# Reviewing a minibinder for a fungal CFEM domain

The site on this fungal CFEM domain-containing protein poses a mixed chemical problem. Nonpolar and aromatic side chains lie among charges and amides on a largely helical surface, so a binder must cover the greasy parts while giving the polar groups suitable partners. All structures and binding effects here are computed, and none is measured.

Target sequence: MKAIAVLALCSLAGVSAQDSNCEAEYIVTRCLKTETDKATACSSTDYDCLCAAYEAIATCYNNCPNDDRAPAARNQVTAYCRNVTESGSR

Starting binder: SALNMLRKVLIELLKHEEKYKNPKDLREIKKKYRVIKKMVLAAPMSDSDEKTARQHMRLFEEVADELAN

In silico complex, binder last:
Amino acid sequence: MKAIAVLALCSLAGVSAQDSNCEAEYIVTRCLKTETDKATACSSTDYDCLCAAYEAIATCYNNCPNDDRAPAARNQVTAYCRNVTESGSR
Amino acid sequence: SALNMLRKVLIELLKHEEKYKNPKDLREIKKKYRVIKKMVLAAPMSDSDEKTARQHMRLFEEVADELAN
Repeated sequence: MKAIAVLALCSLAGVSAQDSNCEAEYIVTRCLKTETDKATACSSTDYDCLCAAYEAIATCYNNCPNDDRAPAARNQVTAYCRNVTESGSR
Repeated sequence: SALNMLRKVLIELLKHEEKYKNPKDLREIKKKYRVIKKMVLAAPMSDSDEKTARQHMRLFEEVADELAN
């Protein structure tokens, strides 16, 4: 994939190499690119931004629930979102 | 269902991006998308399905805007 070579340092190459027999893989691949770029644009201390971005990344995998990366993405959401408005635990 | 129709139109756009750089083809798929979007916005959905639908609508519109420019 032509544009992916430029973004290889963002792990996009691994996503393409690890897609499996999921019919909506086209959505997951493009969704991950877009949402990961948004996460990278977040300040590292802006947990509202990071929470929303990682929630969006995890939602990408709703189209392919069998993707091996989906559990890790959900764990990232828990990590970034536990201290945001929906949690309220702090 | 409306979410399945949304998923299919988004896959078509993403799978055939070069085709949709043609303004006529882009207009046609955007017309189809607008009908599907109205159905999605009117449909009662679970919170999870709603998140997925909003993400797909945003993604479609972002890609379509990139192709239009």

The 69-residue binder meets the site mainly through its first and fourth helices. Every replacement is in the binder, and each mutant is compared with the parent sequence, meaning the best design so far.

## Threonine in place of Ile11, aspartate in place of Glu12

Ile11, in the first helix, rests against target Ala24 and Ile27, while Glu12 has no lasting partner. With both replacements, predicted binding is about the same, and the parent stays. Thr11 only grazes target Ile27 and Asp12 remains free, suggesting that the lost packing matters little.

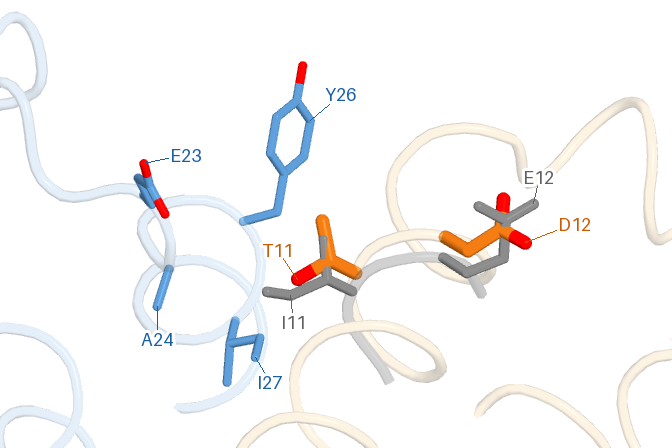
Thr11 and Asp12 replacements with target Glu23, Ala24, Tyr26 and Ile27; old side chains are gray, new ones orange and target residues blue. Here and below, any dashes link polar atoms that lie close in one sampled model; the text follows the consensus of the predictions, so the two can differ.

## Tyrosine in place of Gln55, asparagine in place of Arg58

In the fourth helix, Gln55 packs against target Cys31 and Thr59 and hydrogen-bonds to Glu35 and the backbone of Ala56 and Cys60. Arg58 pairs with target Glu35 but lies near the like-charged Lys38. In a word, the prediction is worse, and the parent stays. No reliable pose emerges, so the contacts cannot explain the result, though a tyrosine ring is unlikely to reproduce the amide's bonds.

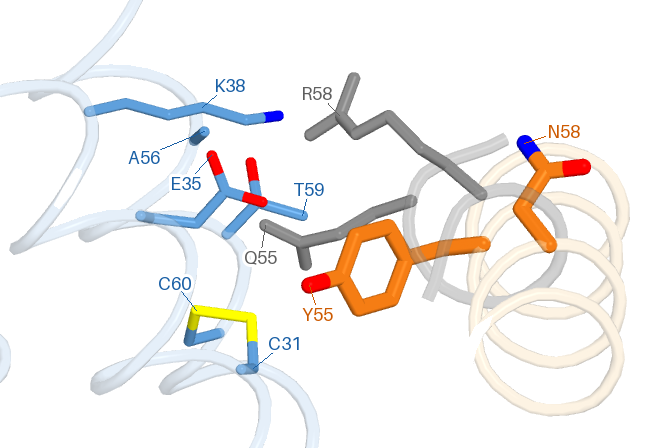
Tyr55 and Asn58 with target Cys31, Glu35, Lys38, Ala56, Thr59 and Cys60.

## Threonine in place of Ile11

Here the isoleucine covering target Ala24 and Ile27 changes alone. The replacement leaves predicted binding essentially unchanged and is not kept. Thr11 brushes target Glu23, Tyr26 and Ile27, so this position apparently tolerates a smaller, more polar group.

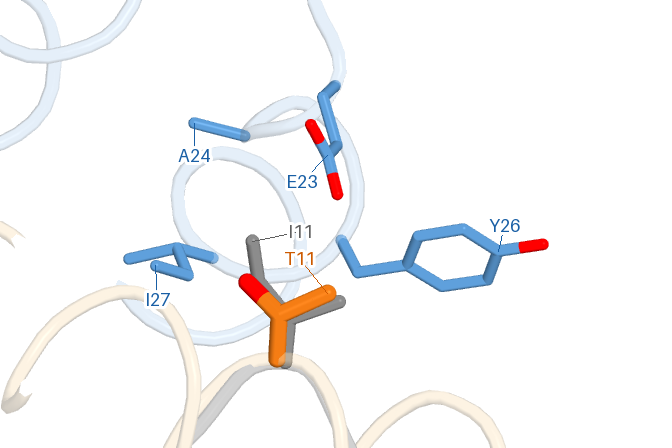
Thr11 with target Glu23, Ala24, Tyr26 and Ile27.

## Arginine in place of His56

His56, in the fourth helix, lies against target Ile27 and hydrogen-bonds to Asn63. Predicted affinity improves, and this mutant becomes the parent sequence. Arg56 keeps the bond to target Asn63 but leaves Ile27, and binder Arg7 loses its contacts with both. These losses do not account for the gain.

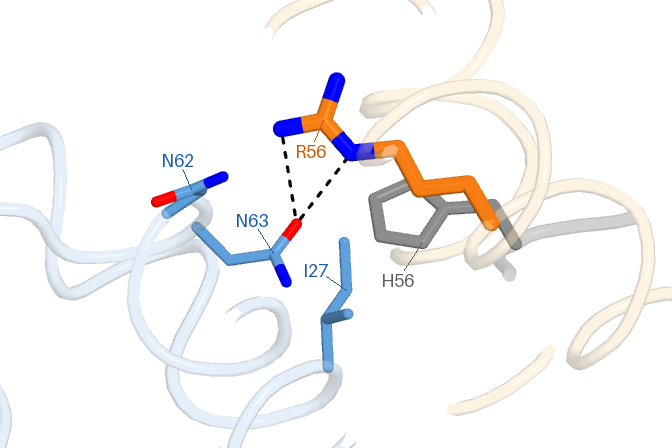
Arg56 with target Ile27, Asn62 and Asn63.

## Aspartate in place of Glu12, leucine in place of Arg56

Glu12 has no steady contact, and Arg56 bonds to target Asn63. With this pair in place, predicted binding is stronger, and both carry forward. Leu56 packs against target Ile27, binder Arg7 regains Ile27 and Asn63, and Asp12 stays free. Leucine plausibly supplies nonpolar cover while leaving the target's amide to Arg7, although it is not tested alone.

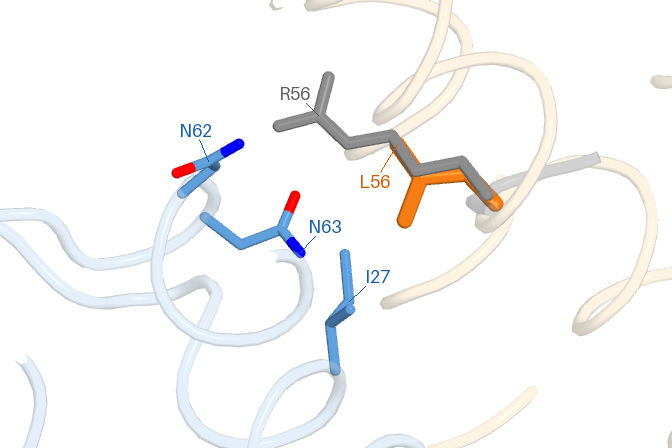
Leu56 with target Ile27, Asn62 and Asn63.

## Tyrosine in place of Gln55, glutamate in place of Leu59

Gln55 holds its hydrogen-bond network and now also packs against target Cys60. Leu59, a helical turn away, covers target Arg30 and Cys31. The predicted verdict is far worse, so the parent stands. Tyr55 contacts only target Cys31, through packing and a backbone bond. Glu59 forms a salt bridge with target Arg30, which loses binder Val63 and Glu66. New polar contacts from binder Ser48 and Lys51 evidently cannot offset the disruption.

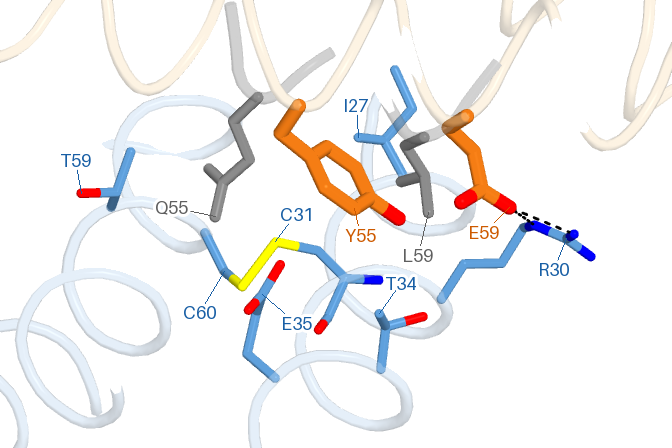
Tyr55 and Glu59 with target Ile27, Arg30, Cys31, Thr34, Glu35, Thr59 and Cys60.

## Alanine in place of Thr52, serine in place of Glu62

Both sit in the fourth helix, where Thr52 packs against and hydrogen-bonds to target Asn62, and Glu62 skims target Thr34. The replacements leave modelled binding about where it was and are dropped. Ala52 just reaches target Thr59 and Asn62, while Ser62 has no steady partner. The threonine's hydrogen bond seems dispensable.

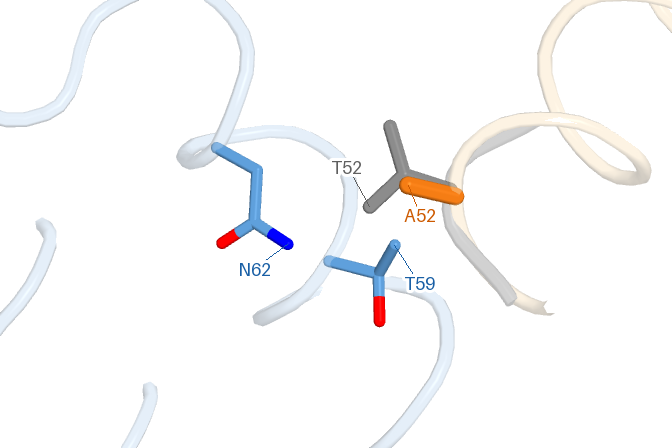
Ala52 with target Thr59 and Asn62, the old binder overlaid on the new pose.

## Asparagine in place of Arg7, alanine in place of Leu10

These first-helix residues both rest on target Ile27, and Arg7 also bonds to Asn63. Predicted affinity weakens, and the parent stays. Both shorter side chains still meet target Ile27, but the Asn63 bond disappears. Lost reach and thinner nonpolar cover could each contribute.

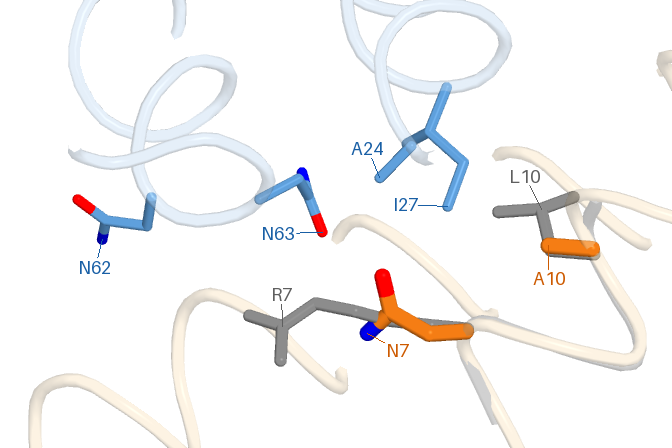
Asn7 and Ala10 with target Ala24, Ile27, Asn62 and Asn63.

## Glutamine in place of Arg7, phenylalanine in place of Leu56

Arg7 spans target Ile27 and Asn63, while Leu56 covers Ile27. With these replacements, predicted binding is much weaker, and neither is kept. Gln7 retains only the Asn63 bond, Phe56 presses on both target residues, and binder Lys51 gains a salt bridge with target Glu55. The large ring may crowd this spot, or arginine's packing may be missed.

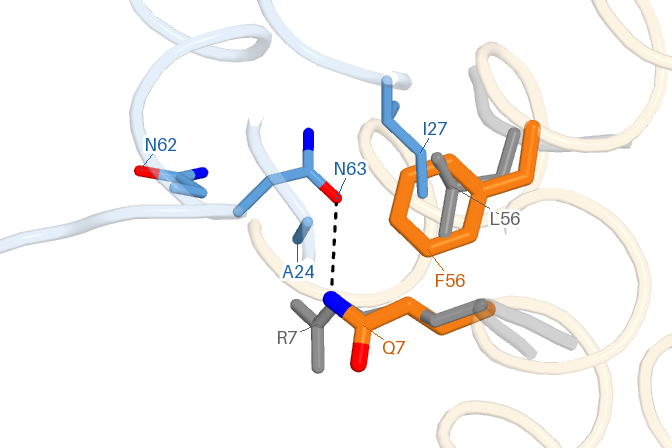
Gln7 and Phe56 with target Ala24, Ile27, Asn62 and Asn63.

## Phenylalanine in place of Lys15, valine in place of Leu59

Lys15, in the first helix, lies along target Tyr26, and Leu59 covers target Arg30 and Cys31. Summed up, the prediction is far worse, and the parent remains. Phe15 hardly meets Tyr26, and Val59 only grazes Arg30. Valine is probably too short, and an aromatic ring does not guarantee stacking.

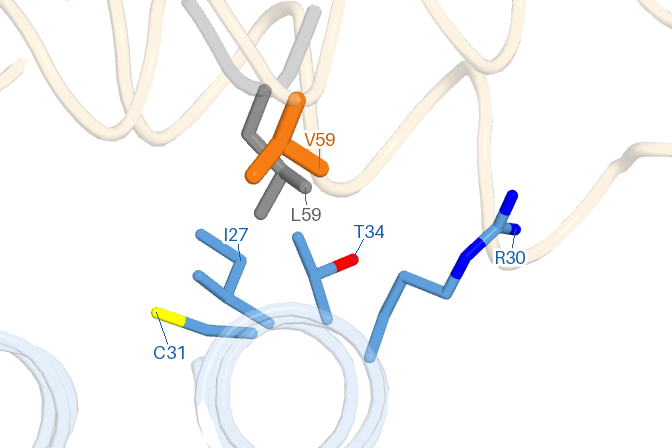
Val59 with target Ile27, Arg30, Cys31 and Thr34.

## Isoleucine in place of Leu59, aspartate in place of Glu66

Leu59 packs against target Arg30 and Cys31, and Glu66, further along the helix, pairs with Arg30. This combination weakens predicted binding and is set aside. Asp66 keeps the salt bridge, but Ile59 holds only Cys31. Branching nearer the backbone may fit less well, though the shorter acid could share the blame.

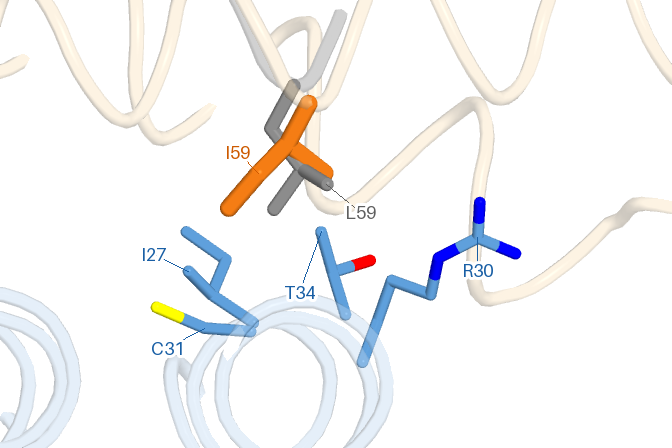
Ile59 with target Ile27, Arg30, Cys31 and Thr34.

## Glutamate in place of Lys15, methionine in place of Gln55

Lys15 rests on target Tyr26, and Gln55 bonds to target Glu35 and the nearby backbone. Predicted affinity falls sharply, so the parent stays. Glu15 still meets Tyr26. Met55 packs against target Cys31 and Thr59 but makes no hydrogen bonds, probably leaving polar groups unsatisfied. The charge reversal at binder position 15 may also count.

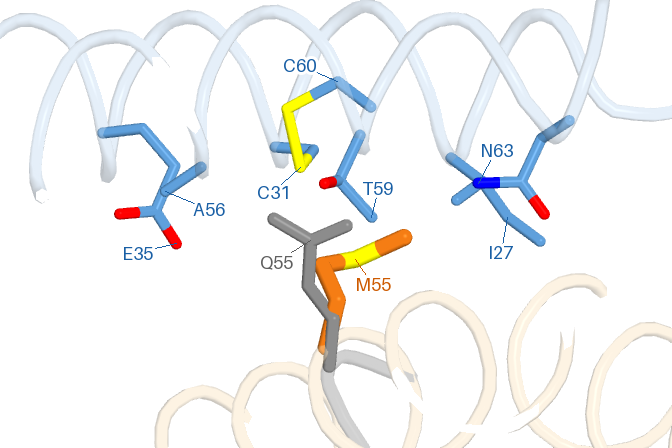
Met55 with target Ile27, Cys31, Glu35, Ala56, Thr59, Cys60 and Asn63.

## Lysine in place of Arg7, tyrosine in place of Leu10

Arg7 and Leu10 share target Ile27, with Arg7 extending to Asn63. With the two replaced, modelled binding is far weaker, and the parent is retained. Both newcomers touch Ile27, but the Asn63 bond goes. Binder Ile11, Leu14 and Leu59 lose target Ala24, Ile27 and Arg30 respectively, suggesting that tyrosine's bulk unsettles neighboring packing.

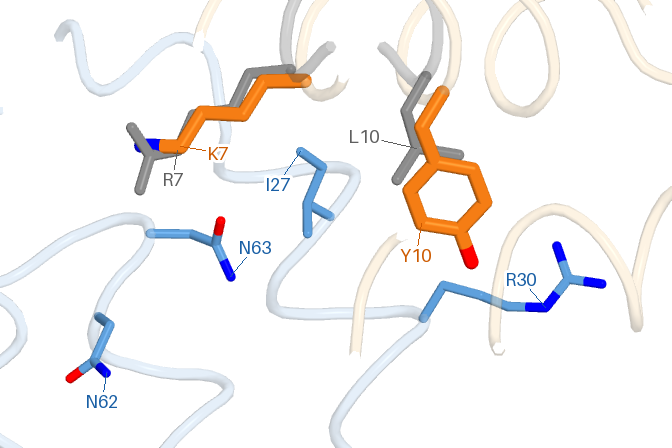
Lys7 and Tyr10 with target Ile27, Arg30, Asn62 and Asn63.

## Threonine in place of Ile11, glutamine in place of Glu17

Ile11 contacts target Ala24 and Ile27. Glu17, in the second helix, begins as a salt-bridge partner of target Arg30 but only skims it in this parent. The one-word prediction is better, and both replacements carry forward. Thr11 lightly touches target Glu23, Ala24, Tyr26 and Ile27, while Gln17 has no steady partner. Threonine alone is neutral in the starting design, which hints at a role for Gln17, but the contacts offer no explanation.

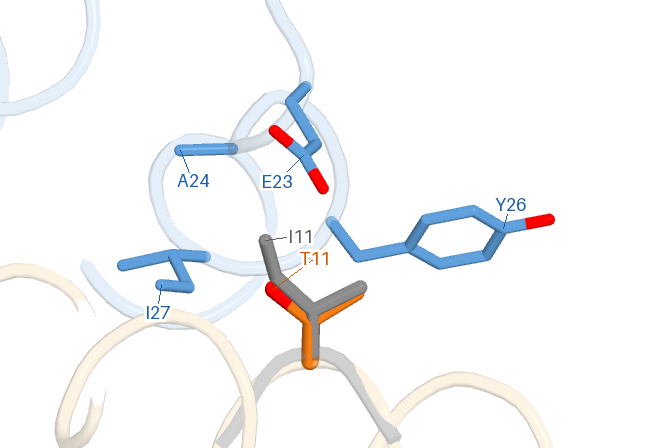
Thr11 with target Glu23, Ala24, Tyr26 and Ile27.

## Lysine in place of Pro23, lysine in place of Glu50

Neither Pro23, in the third helix, nor Glu50, in the fourth, steadily contacts the target. The replacements leave predicted binding about the same and are not adopted. Neither lysine finds a partner, which probably explains why the added positive charge matters little.

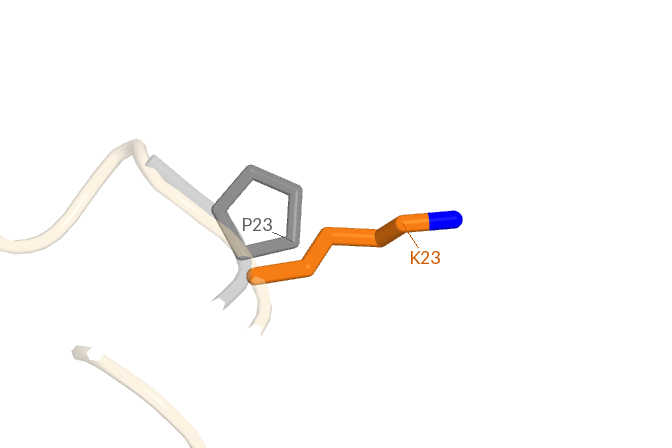
Lys23 replacing proline, with no target residue near enough to draw.

## Tryptophan in place of Arg7, isoleucine in place of Leu10

Both old residues pack against target Ile27, and Arg7 now bonds to the backbone of target Asn62 as well as to Asn63. Predicted affinity drops steeply, and the parent stands. Trp7 keeps Ile27 and Asn63 but loses the backbone bond, Ile10 stays on Ile27, and binder Leu59 loses target Thr34. An indole offers fewer hydrogen-bond donors than arginine, though the altered shape at position 10 may also hurt.

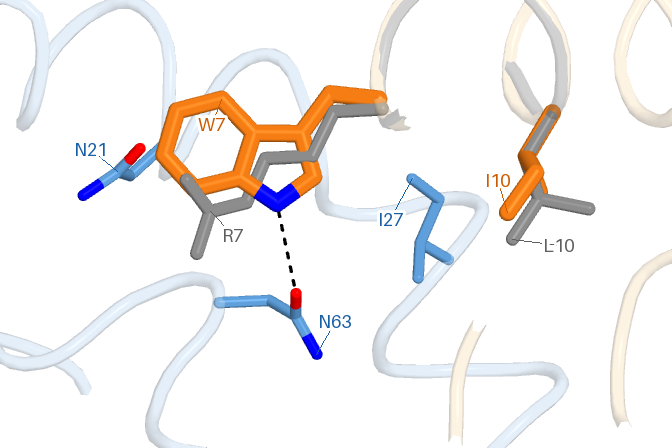
Trp7 and Ile10 with target Asn21, Ile27 and Asn63, the old binder overlaid on the new pose.

## The resulting design and what the target favors

The best design carries threonine in place of Ile11, aspartate in place of Glu12, glutamine in place of Glu17 and leucine in place of His56. It is predicted to bind far better than the start, with a confidently modelled interface.

Final binder: SALNMLRKVLTDLLKHQEKYKNPKDLREIKKKYRVIKKMVLAAPMSDSDEKTARQLMRLFEEVADELAN

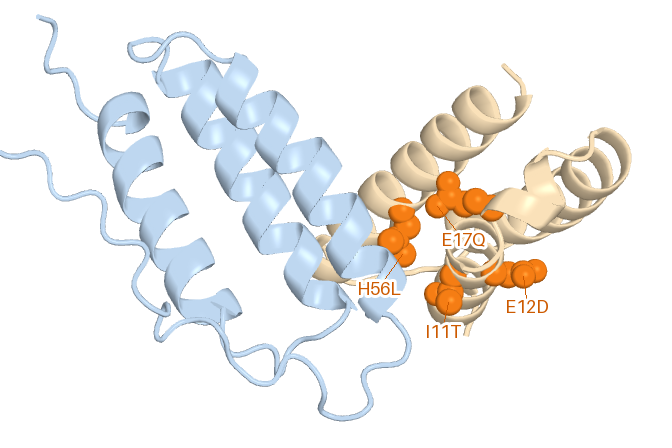
The final complex, with the target pale blue, the binder pale orange and side chains that differ from the start as orange spheres.

The predictions favor aliphatic cover for target Ile27, supplied by binder Leu10, Leu14 and Leu56, and leucine at binder position 59 against target Cys31 and Thr34. Polar anchors flank this core: binder Arg7 reaches target Asn62 and Asn63, and binder Gln55 satisfies target Glu35 and the nearby backbone. Binder Lys15 lies on target Tyr26, while binder Val63 packs against target Arg30 and binder Glu62 and Glu66 pair with its charge.

Binder positions 11, 12, 23, 50, 52 and 62 appear tolerant. Most evidence comes from paired replacements, so individual blame is uncertain. Even so, the predictions argue against giving up Arg7 or Gln55, putting large rings at positions 10 or 56, and placing an acid, valine or isoleucine at position 59.